User: The target is an N-acetyltransferase from Geodermatophilaceae: MRGVRGRRLPLRGAAGGHALGPGAGARAAGRSDPGPRRLVVTGPRLRVPTAADADRWSELFDDAAVMRFIGSGEVRDRPYYAGLVQRQQELAGATGLCLFSVVVDGEVVGFAGIHPWSHPWGPTGSLEAGWRLGRRFWGRGLATAAARAAVGLARERGVDRLVSMVHAENAASAAVARRLGMTPSALHRSPDGAPVQEFGLLLG
The starting design is an antibody Fv: VH: EVQLLESGGGLVQPGGSLRLSCAASGFTFERAGSSWVRQAPGKGLEWVSAILPDGSKTYYADSVKGRFTISRDNSKNTLYLQMNSLRAEDTAVYYCAKSDIRGTYWGQGTLVTVSS VL: DIQMTQSPSSLSASVGDRVTITCRASQSVFIFLNWYQQKPGKAPKLLIYAAKSLQSGVPSRFSGSGSGTDFTLTISSLQPEDFATYYCQQLYSAKSLTFGQGTKVEIK

Structure prediction before any mutation:
Amino acid sequence: MRGVRGRRLPLRGAAGGHALGPGAGARAAGRSDPGPRRLVVTGPRLRVPTAADADRWSELFDDAAVMRFIGSGEVRDRPYYAGLVQRQQELAGATGLCLFSVVVDGEVVGFAGIHPWSHPWGPTGSLEAGWRLGRRFWGRGLATAAARAAVGLARERGVDRLVSMVHAENAASAAVARRLGMTPSALHRSPDGAPVQEFGLLLG
Amino acid sequence: EVQLLESGGGLVQPGGSLRLSCAASGFTFERAGSSWVRQAPGKGLEWVSAILPDGSKTYYADSVKGRFTISRDNSKNTLYLQMNSLRAEDTAVYYCAKSDIRGTYWGQGTLVTVSS
Amino acid sequence: DIQMTQSPSSLSASVGDRVTITCRASQSVFIFLNWYQQKPGKAPKLLIYAAKSLQSGVPSRFSGSGSGTDFTLTISSLQPEDFATYYCQQLYSAKSLTFGQGTKVEIK
Repeated sequence: MRGVRGRRLPLRGAAGGHALGPGAGARAAGRSDPGPRRLVVTGPRLRVPTAADADRWSELFDDAAVMRFIGSGEVRDRPYYAGLVQRQQELAGATGLCLFSVVVDGEVVGFAGIHPWSHPWGPTGSLEAGWRLGRRFWGRGLATAAARAAVGLARERGVDRLVSMVHAENAASAAVARRLGMTPSALHRSPDGAPVQEFGLLLG
Repeated sequence: EVQLLESGGGLVQPGGSLRLSCAASGFTFERAGSSWVRQAPGKGLEWVSAILPDGSKTYYADSVKGRFTISRDNSKNTLYLQMNSLRAEDTAVYYCAKSDIRGTYWGQGTLVTVSS
Repeated sequence: DIQMTQSPSSLSASVGDRVTITCRASQSVFIFLNWYQQKPGKAPKLLIYAAKSLQSGVPSRFSGSGSGTDFTLTISSLQPEDFATYYCQQLYSAKSLTFGQGTKVEIK
């Protein structure tokens, strides 16, 4: 049988692009080879979130492990995600970029995308690459694959710089940032005193 | 190269209707937000309406809300503006625009004149 | 609705002058601010996107600066072909993609 076994990568972080850095992530699974051995690689697909995705995001992120390094670590409610989706729709209509729903095999598994860092602390006004996947989709390389796709869309649209804001203890998300070719820059403190590492990427 | 071509403008009486079309090419239409912008004679640019890349949501300036309807057909790479209950103050050149973070690419515009 | 206030409304300058046009948003639009040039009878032309980024094919004498609420377009050495009206536009949200009122630049 096909032997893309077995490389289970460490937990990869994902982050919401709101308050703080990314949470845990995962990587995409490969698909079967067509003959001879041509695999159709089903990587994550990105699309603008729909209103229905608010329920799915709420379900995926109703998990303390997912939220551990995001804001206060609290799980958020359904109205919060409805508002977040609406903001992403508005941003996408204006810019072609947002926190996109990440779709794998017809299923939304989280979000990844480009959005403004809108907090008055840190790199205010920068565009941030962020990602967040449901916990059961971690360890599959999906966060890195989805974030790469989002960075590609930003490059196509002429974005010249990105940041990712990653809680300093979130090693999985820091690893995703490094796999994207990002390098650490300024270290910040959130209003709650949490250490947050800024990562930067120049896009040409 | 990005090309946007508006059509459907003309002279119409107050209370009448027109449908504008915009043919798009040179970019992936279904991945871009689209909008209509107008400019009355001798005046500045005024945003009229926007639509999400997949067509799932539409937005309107207060001055046209309830009278104008933006739509898109991604299979034909075409943006539409249905204008009903037209008023003299709707007289303008109407531009089709592609919107993304690199900003707005413009068509050449189509003139709508609302006059008795 | 985010109000965009552009100033001055018009100016006259000589070839070679440095020209500065400002645009202020009623609330933060972050970096989502574009500058356009429009010549009489023509469609607007993008000059600057994302506040500071120069569009391909636009001369380097044009530059943009600012973020948040206060933005500036600068022409470092005005040329005869720069006679036009200039507009800023915020692209913060598809709910409203408002423009400034415009600045007419006349060359003496």
How does it sit?

Reply: Every structure here is computed, and every verdict on binding is a prediction from a modeled interface, not a measurement. Numbering runs sequentially along each chain.

The Fv straddles the target helix bearing Gln89, Glu90, Gly93, Ala94 and Thr95. Heavy-chain CDR-H2 meets Gln89 and Glu90, while light-chain CDR-L3 gathers around Glu90. Heavy-chain CDR-H3 reaches from Thr95 to the target's Arg157, Gly158 and Val159, and light-chain CDR-L1 covers a patch including Pro116, Gly125 and Leu127.

User: What happens with light-chain F32L and A94H together?

Reply: Light-chain Phe32 rests on target Leu91, Thr95, Pro116 and Leu127. Light-chain Ala94 lies against Glu90 and Gly93, with a backbone-to-backbone hydrogen bond to Glu90. The calculation strongly disfavors the pair, and no reliable pose emerges. Leucine may underfill the patch, or histidine may crowd the helix, but this design cannot separate the two.

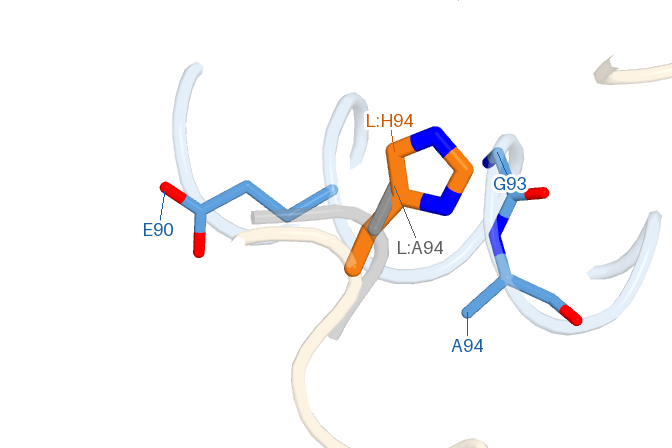
Light-chain A94H near target Glu90, Gly93 and Ala94, with the old side chain gray, the new one orange and target residues blue. Each close-up shows one of several predicted models, with close polar atoms joined by dashes; the discussion ignores those that don't recur across predictions.

User: And heavy-chain Y59N?

Reply: Tyr59, in CDR-H2, leans on target Glu90. The mutation is predicted to be severely damaging, leaving the complex without a trustworthy pose. Asparagine probably cannot replace the ring's reach and broad surface.

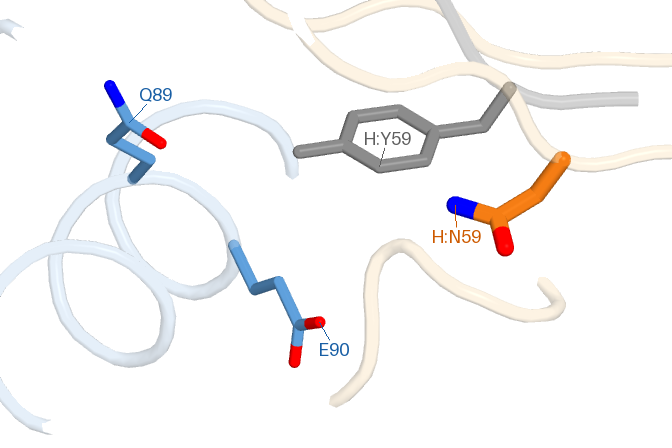
Heavy-chain Y59N near target Gln89 and Glu90.

User: How does light-chain L91F fare?

Reply: This CDR-L3 leucine only grazes target Ala94 and Thr95. The calculation favors the mutation, so this design becomes the template. Phenylalanine settles against both residues, apparently filling space that leucine leaves open.

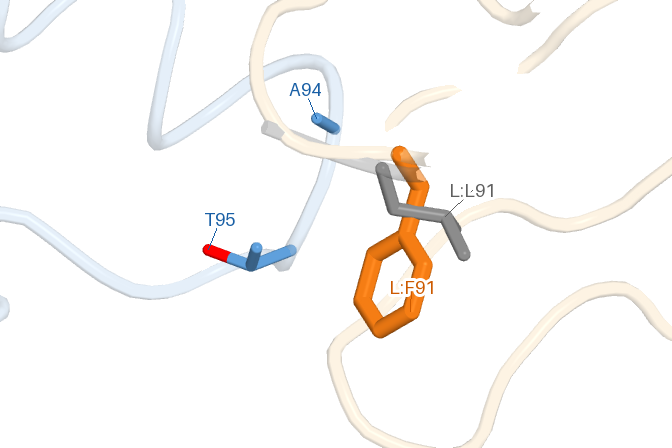
Light-chain L91F beside target Ala94 and Thr95.

User: What about heavy-chain S99N?

Reply: Ser99, in CDR-H3, touches target Ala94. Asparagine is predicted to be advantageous and joins L91F in the template. It keeps that contact and adds a hydrogen bond to the backbone of Gly93, which its longer polar side chain is likely better able to reach.

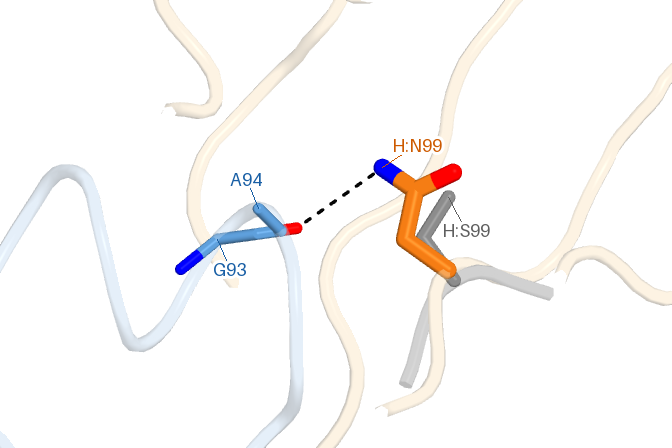
Heavy-chain S99N beside target Gly93 and Ala94.

User: What does light-chain Y49K do?

Reply: Tyr49 is a framework residue that, in the template, just brushes target Gly158. Lysine is disfavored by the calculation and is not kept. It finds no stable contact, heavy-chain Lys57 loses its hold on Gln89, and heavy-chain Asp100 loses the salt bridge it now makes with Arg157. A positive charge near that arginine may be unwelcome, though the distant loss has no obvious explanation.

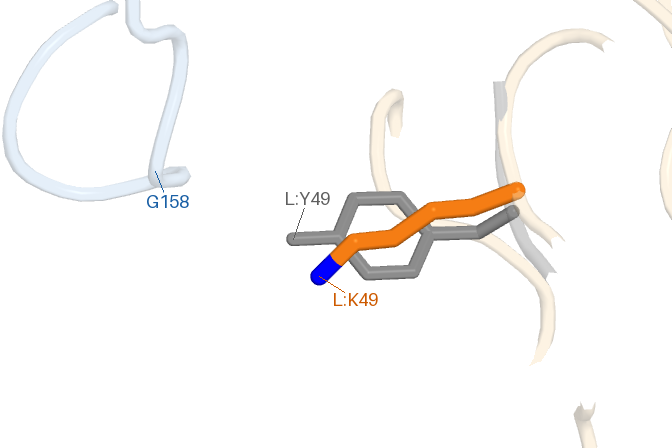
Light-chain Y49K near target Gly158.

User: And light-chain F30E?

Reply: Phe30, in CDR-L1, lies on target Ser118 and Gly125. Glutamate is predicted to be tolerated, with no real change, so the template stands. It hydrogen-bonds to Ser118, while light-chain Ser93 gains packing against Glu90 and heavy-chain Ile101 leaves Val159. The trade seems even, suggesting that the ring is dispensable.

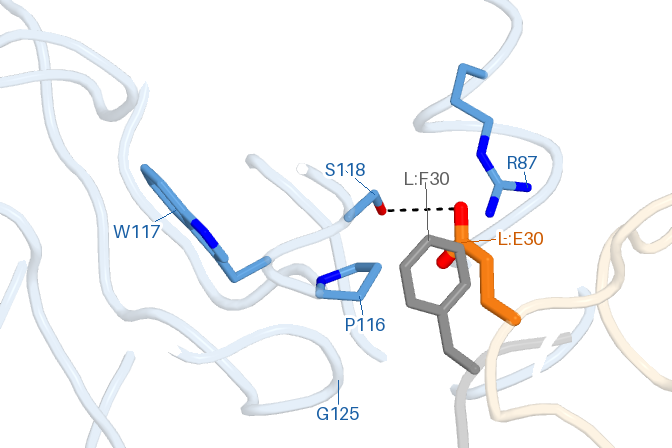
Light-chain F30E with target Pro116, Ser118 and Gly125 among its neighbors.

User: How about heavy-chain G33Y?

Reply: Gly33, in CDR-H1, makes faint contact with target Ala92 and Gly93. The calculation heavily disfavors tyrosine, and the template is unchanged. The ring presses on Gly93 and the pose shifts. Heavy-chain Tyr59 gains a hydrogen bond to Glu90 and light-chain Phe30 reaches Leu127, but the Lys57 bond to Gln89 and the Asp100 salt bridge disappear. There is probably too little room for a ring so close to the helix.

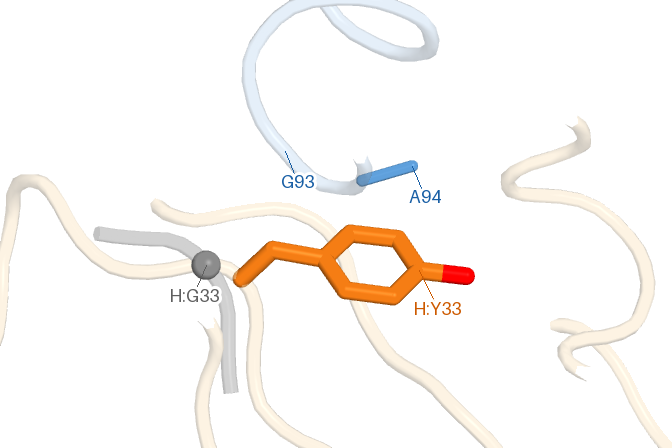
Heavy-chain G33Y beside target Gly93 and Ala94.

User: What of heavy-chain S34T?

Reply: Ser34, also in CDR-H1, has no lasting contact with the target. The calculation is indifferent to the mutation, which is not carried forward. Threonine makes no steady contact either, so its extra methyl presumably has little to affect.

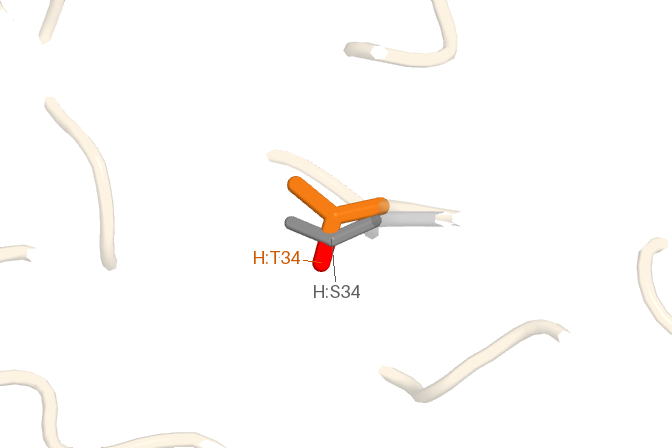
Heavy-chain S34T, with no target residue close enough to be drawn.

User: What does light-chain A94F give?

Reply: The alanine sits against target Glu90 and Gly93 and bonds to the Glu90 backbone. Phenylalanine is predicted to be damaging, so alanine stays. The ring extends to target Ala94, and heavy-chain Pro53 meets Gly93, but the backbone bond is gone. So are the hydrogen bonds from light-chain Ser93 to Glu90 and heavy-chain Asn99 to Gly93. The bulk seems to pry these polar partners apart.

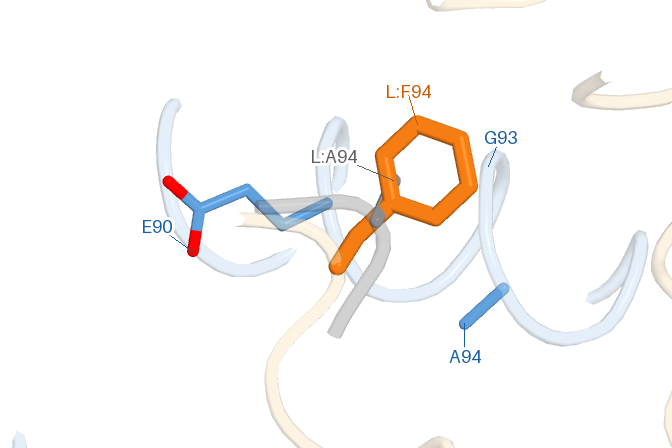
Light-chain A94F beside target Glu90, Gly93 and Ala94.

User: And light-chain S93V?

Reply: Ser93, in CDR-L3, hydrogen-bonds to target Glu90. Valine is strongly disfavored by the calculation and is dropped. It touches Glu90 but has no hydroxyl to offer, likely leaving the carboxylate poorly compensated. In the heavy chain, Asp100 also loses its salt bridge and Ile101 its contact with Val159.

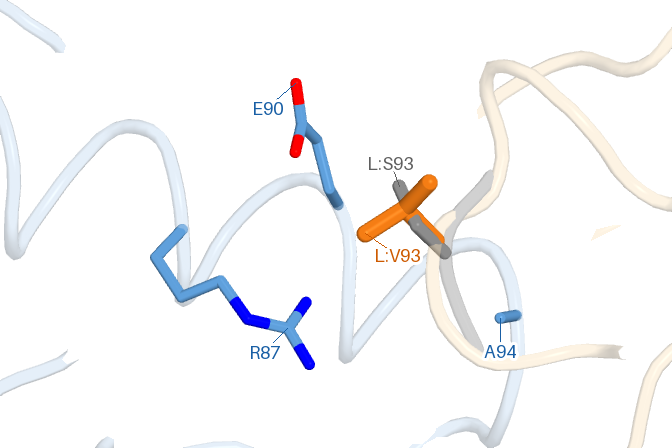
Light-chain S93V near target Arg87, Glu90 and Ala94.

User: How does light-chain K95Y turn out?

Reply: In the template, Lys95 lies along target Glu90 and forms a salt bridge with it. Tyrosine is predicted to be highly damaging and is not adopted. No dependable pose is found, so the cause is uncertain, but replacing a flexible, positive side chain with a rigid, neutral ring may suit this acidic spot poorly.

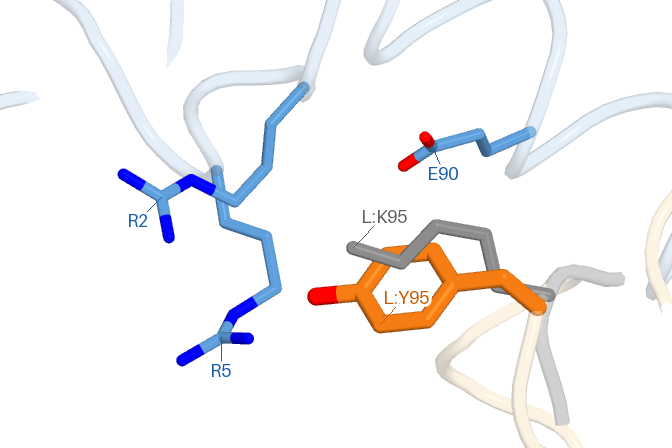
Light-chain K95Y with target Arg2, Arg5 and Glu90.

User: What about heavy-chain D100V with light-chain Y49H?

Reply: Asp100 forms the salt bridge with target Arg157, and Tyr49 skims Gly158. The calculation disfavors this combination, leaving the template as it is. Valine only grazes Thr95, and histidine only grazes Arg157 and Gly158. Light-chain Phe30 picks up Trp117, while heavy-chain Asn99 loses its bond to Gly93. The missing charge pair is a plausible cause, but either mutation could contribute.

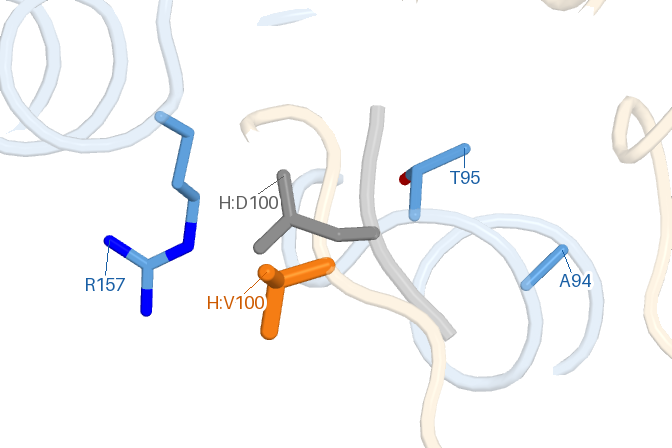
Heavy-chain D100V near target Ala94, Thr95 and Arg157.

User: And light-chain A94L?

Reply: Again the starting point is alanine, close against target Glu90 and Gly93 and bonded to the Glu90 backbone. Leucine is predicted to be very damaging and is not retained. It touches Glu90, Gly93 and target Ala94, but the pose shifts, and both the backbone bond and the light-chain Ser93 bond to Glu90 are lost. Every larger residue tried here accompanies a poorer prediction, suggesting a tight fit, although size alone does not explain why leucine fares worse than phenylalanine.

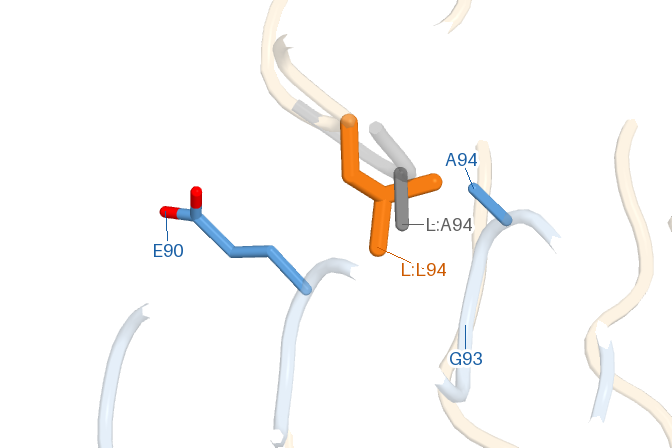
Light-chain A94L beside target Glu90, Gly93 and Ala94.

User: What happens with heavy-chain I101Y and light-chain F30S?

Reply: Ile101, in CDR-H3, bonds backbone to backbone with target Thr95 and nestles among Thr95, Leu97, Leu127, Arg157 and Val159. Phe30 rests on Ser118 and Gly125. The pair is favored by the calculation and enters the template. Tyrosine keeps the isoleucine's contacts and adds Gly158, while serine only brushes Pro116 and Gly125. Light-chain Tyr49 regains a hydrogen bond to the Gly158 backbone. The light-chain Lys95 salt bridge goes, as does packing by heavy-chain Lys57 on Gln89 and Arg102 on Gly158. The tyrosine may fill its largely nonpolar site better, but neither mutation is tested alone.

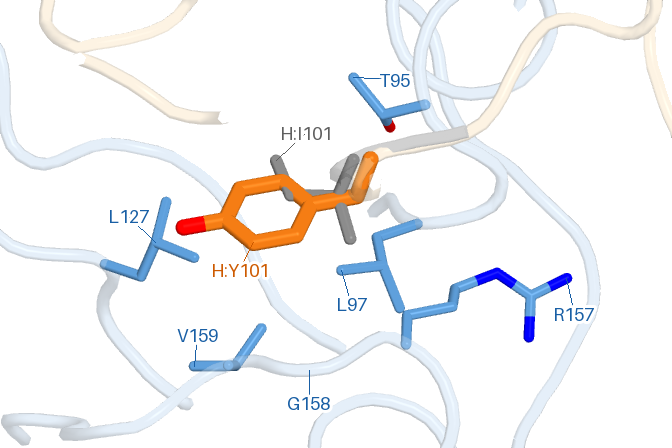
Heavy-chain I101Y among target Thr95, Leu97, Leu127, Arg157, Gly158 and Val159.

User: Which design is best overall?

Reply: That last one, carrying heavy-chain S99N and I101Y with light-chain F30S and L91F. The calculation strongly favors it over the start, and its interface is modeled with confidence.

Its sequence is: VH: EVQLLESGGGLVQPGGSLRLSCAASGFTFERAGSSWVRQAPGKGLEWVSAILPDGSKTYYADSVKGRFTISRDNSKNTLYLQMNSLRAEDTAVYYCAKNDYRGTYWGQGTLVTVSS VL: DIQMTQSPSSLSASVGDRVTITCRASQSVSIFLNWYQQKPGKAPKLLIYAAKSLQSGVPSRFSGSGSGTDFTLTISSLQPEDFATYYCQQFYSAKSLTFGQGTKVEIK

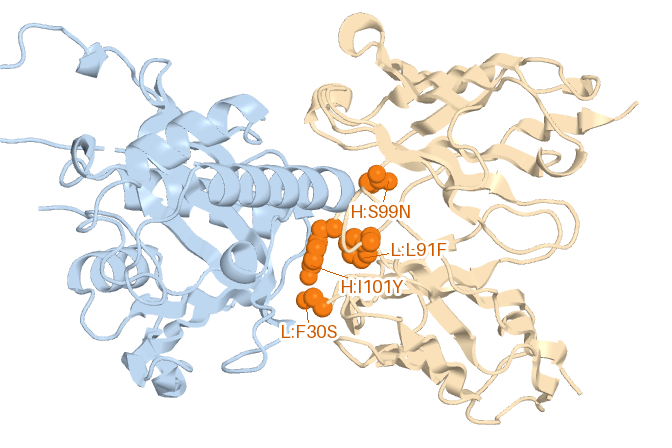
The whole final complex, with the target pale blue, the binder pale orange and side chains that differ from the start as orange spheres.

User: So what does this target want from a binder?

Reply: Around target Glu90, the predictions favor a close, polar fit from the light chain: a hydroxyl at 93, a small alanine at 94 and lysine at 95, even though its salt bridge does not persist. Along target Gly93 to Thr95, they favor a hydrogen-bonding asparagine at heavy-chain 99 and an aromatic ring at light-chain 91.

Near target Arg157, the best design has an acidic heavy-chain Asp100, a broad heavy-chain Tyr101 and light-chain Tyr49, while light-chain Phe32 covers the nonpolar patch at Pro116 and Leu127. Of these, only position 49 is tested alone. Heavy-chain Tyr59 also appears worth keeping, despite having no steady contact in the final model. Light-chain 30 and heavy-chain 34 look more forgiving.

The predictions argue against bulk at heavy-chain 33 or light-chain 94, lysine at light-chain 49, and removing the polar partners of Glu90. Larger side chains are favored where there seems to be room and the surrounding hydrogen bonds survive.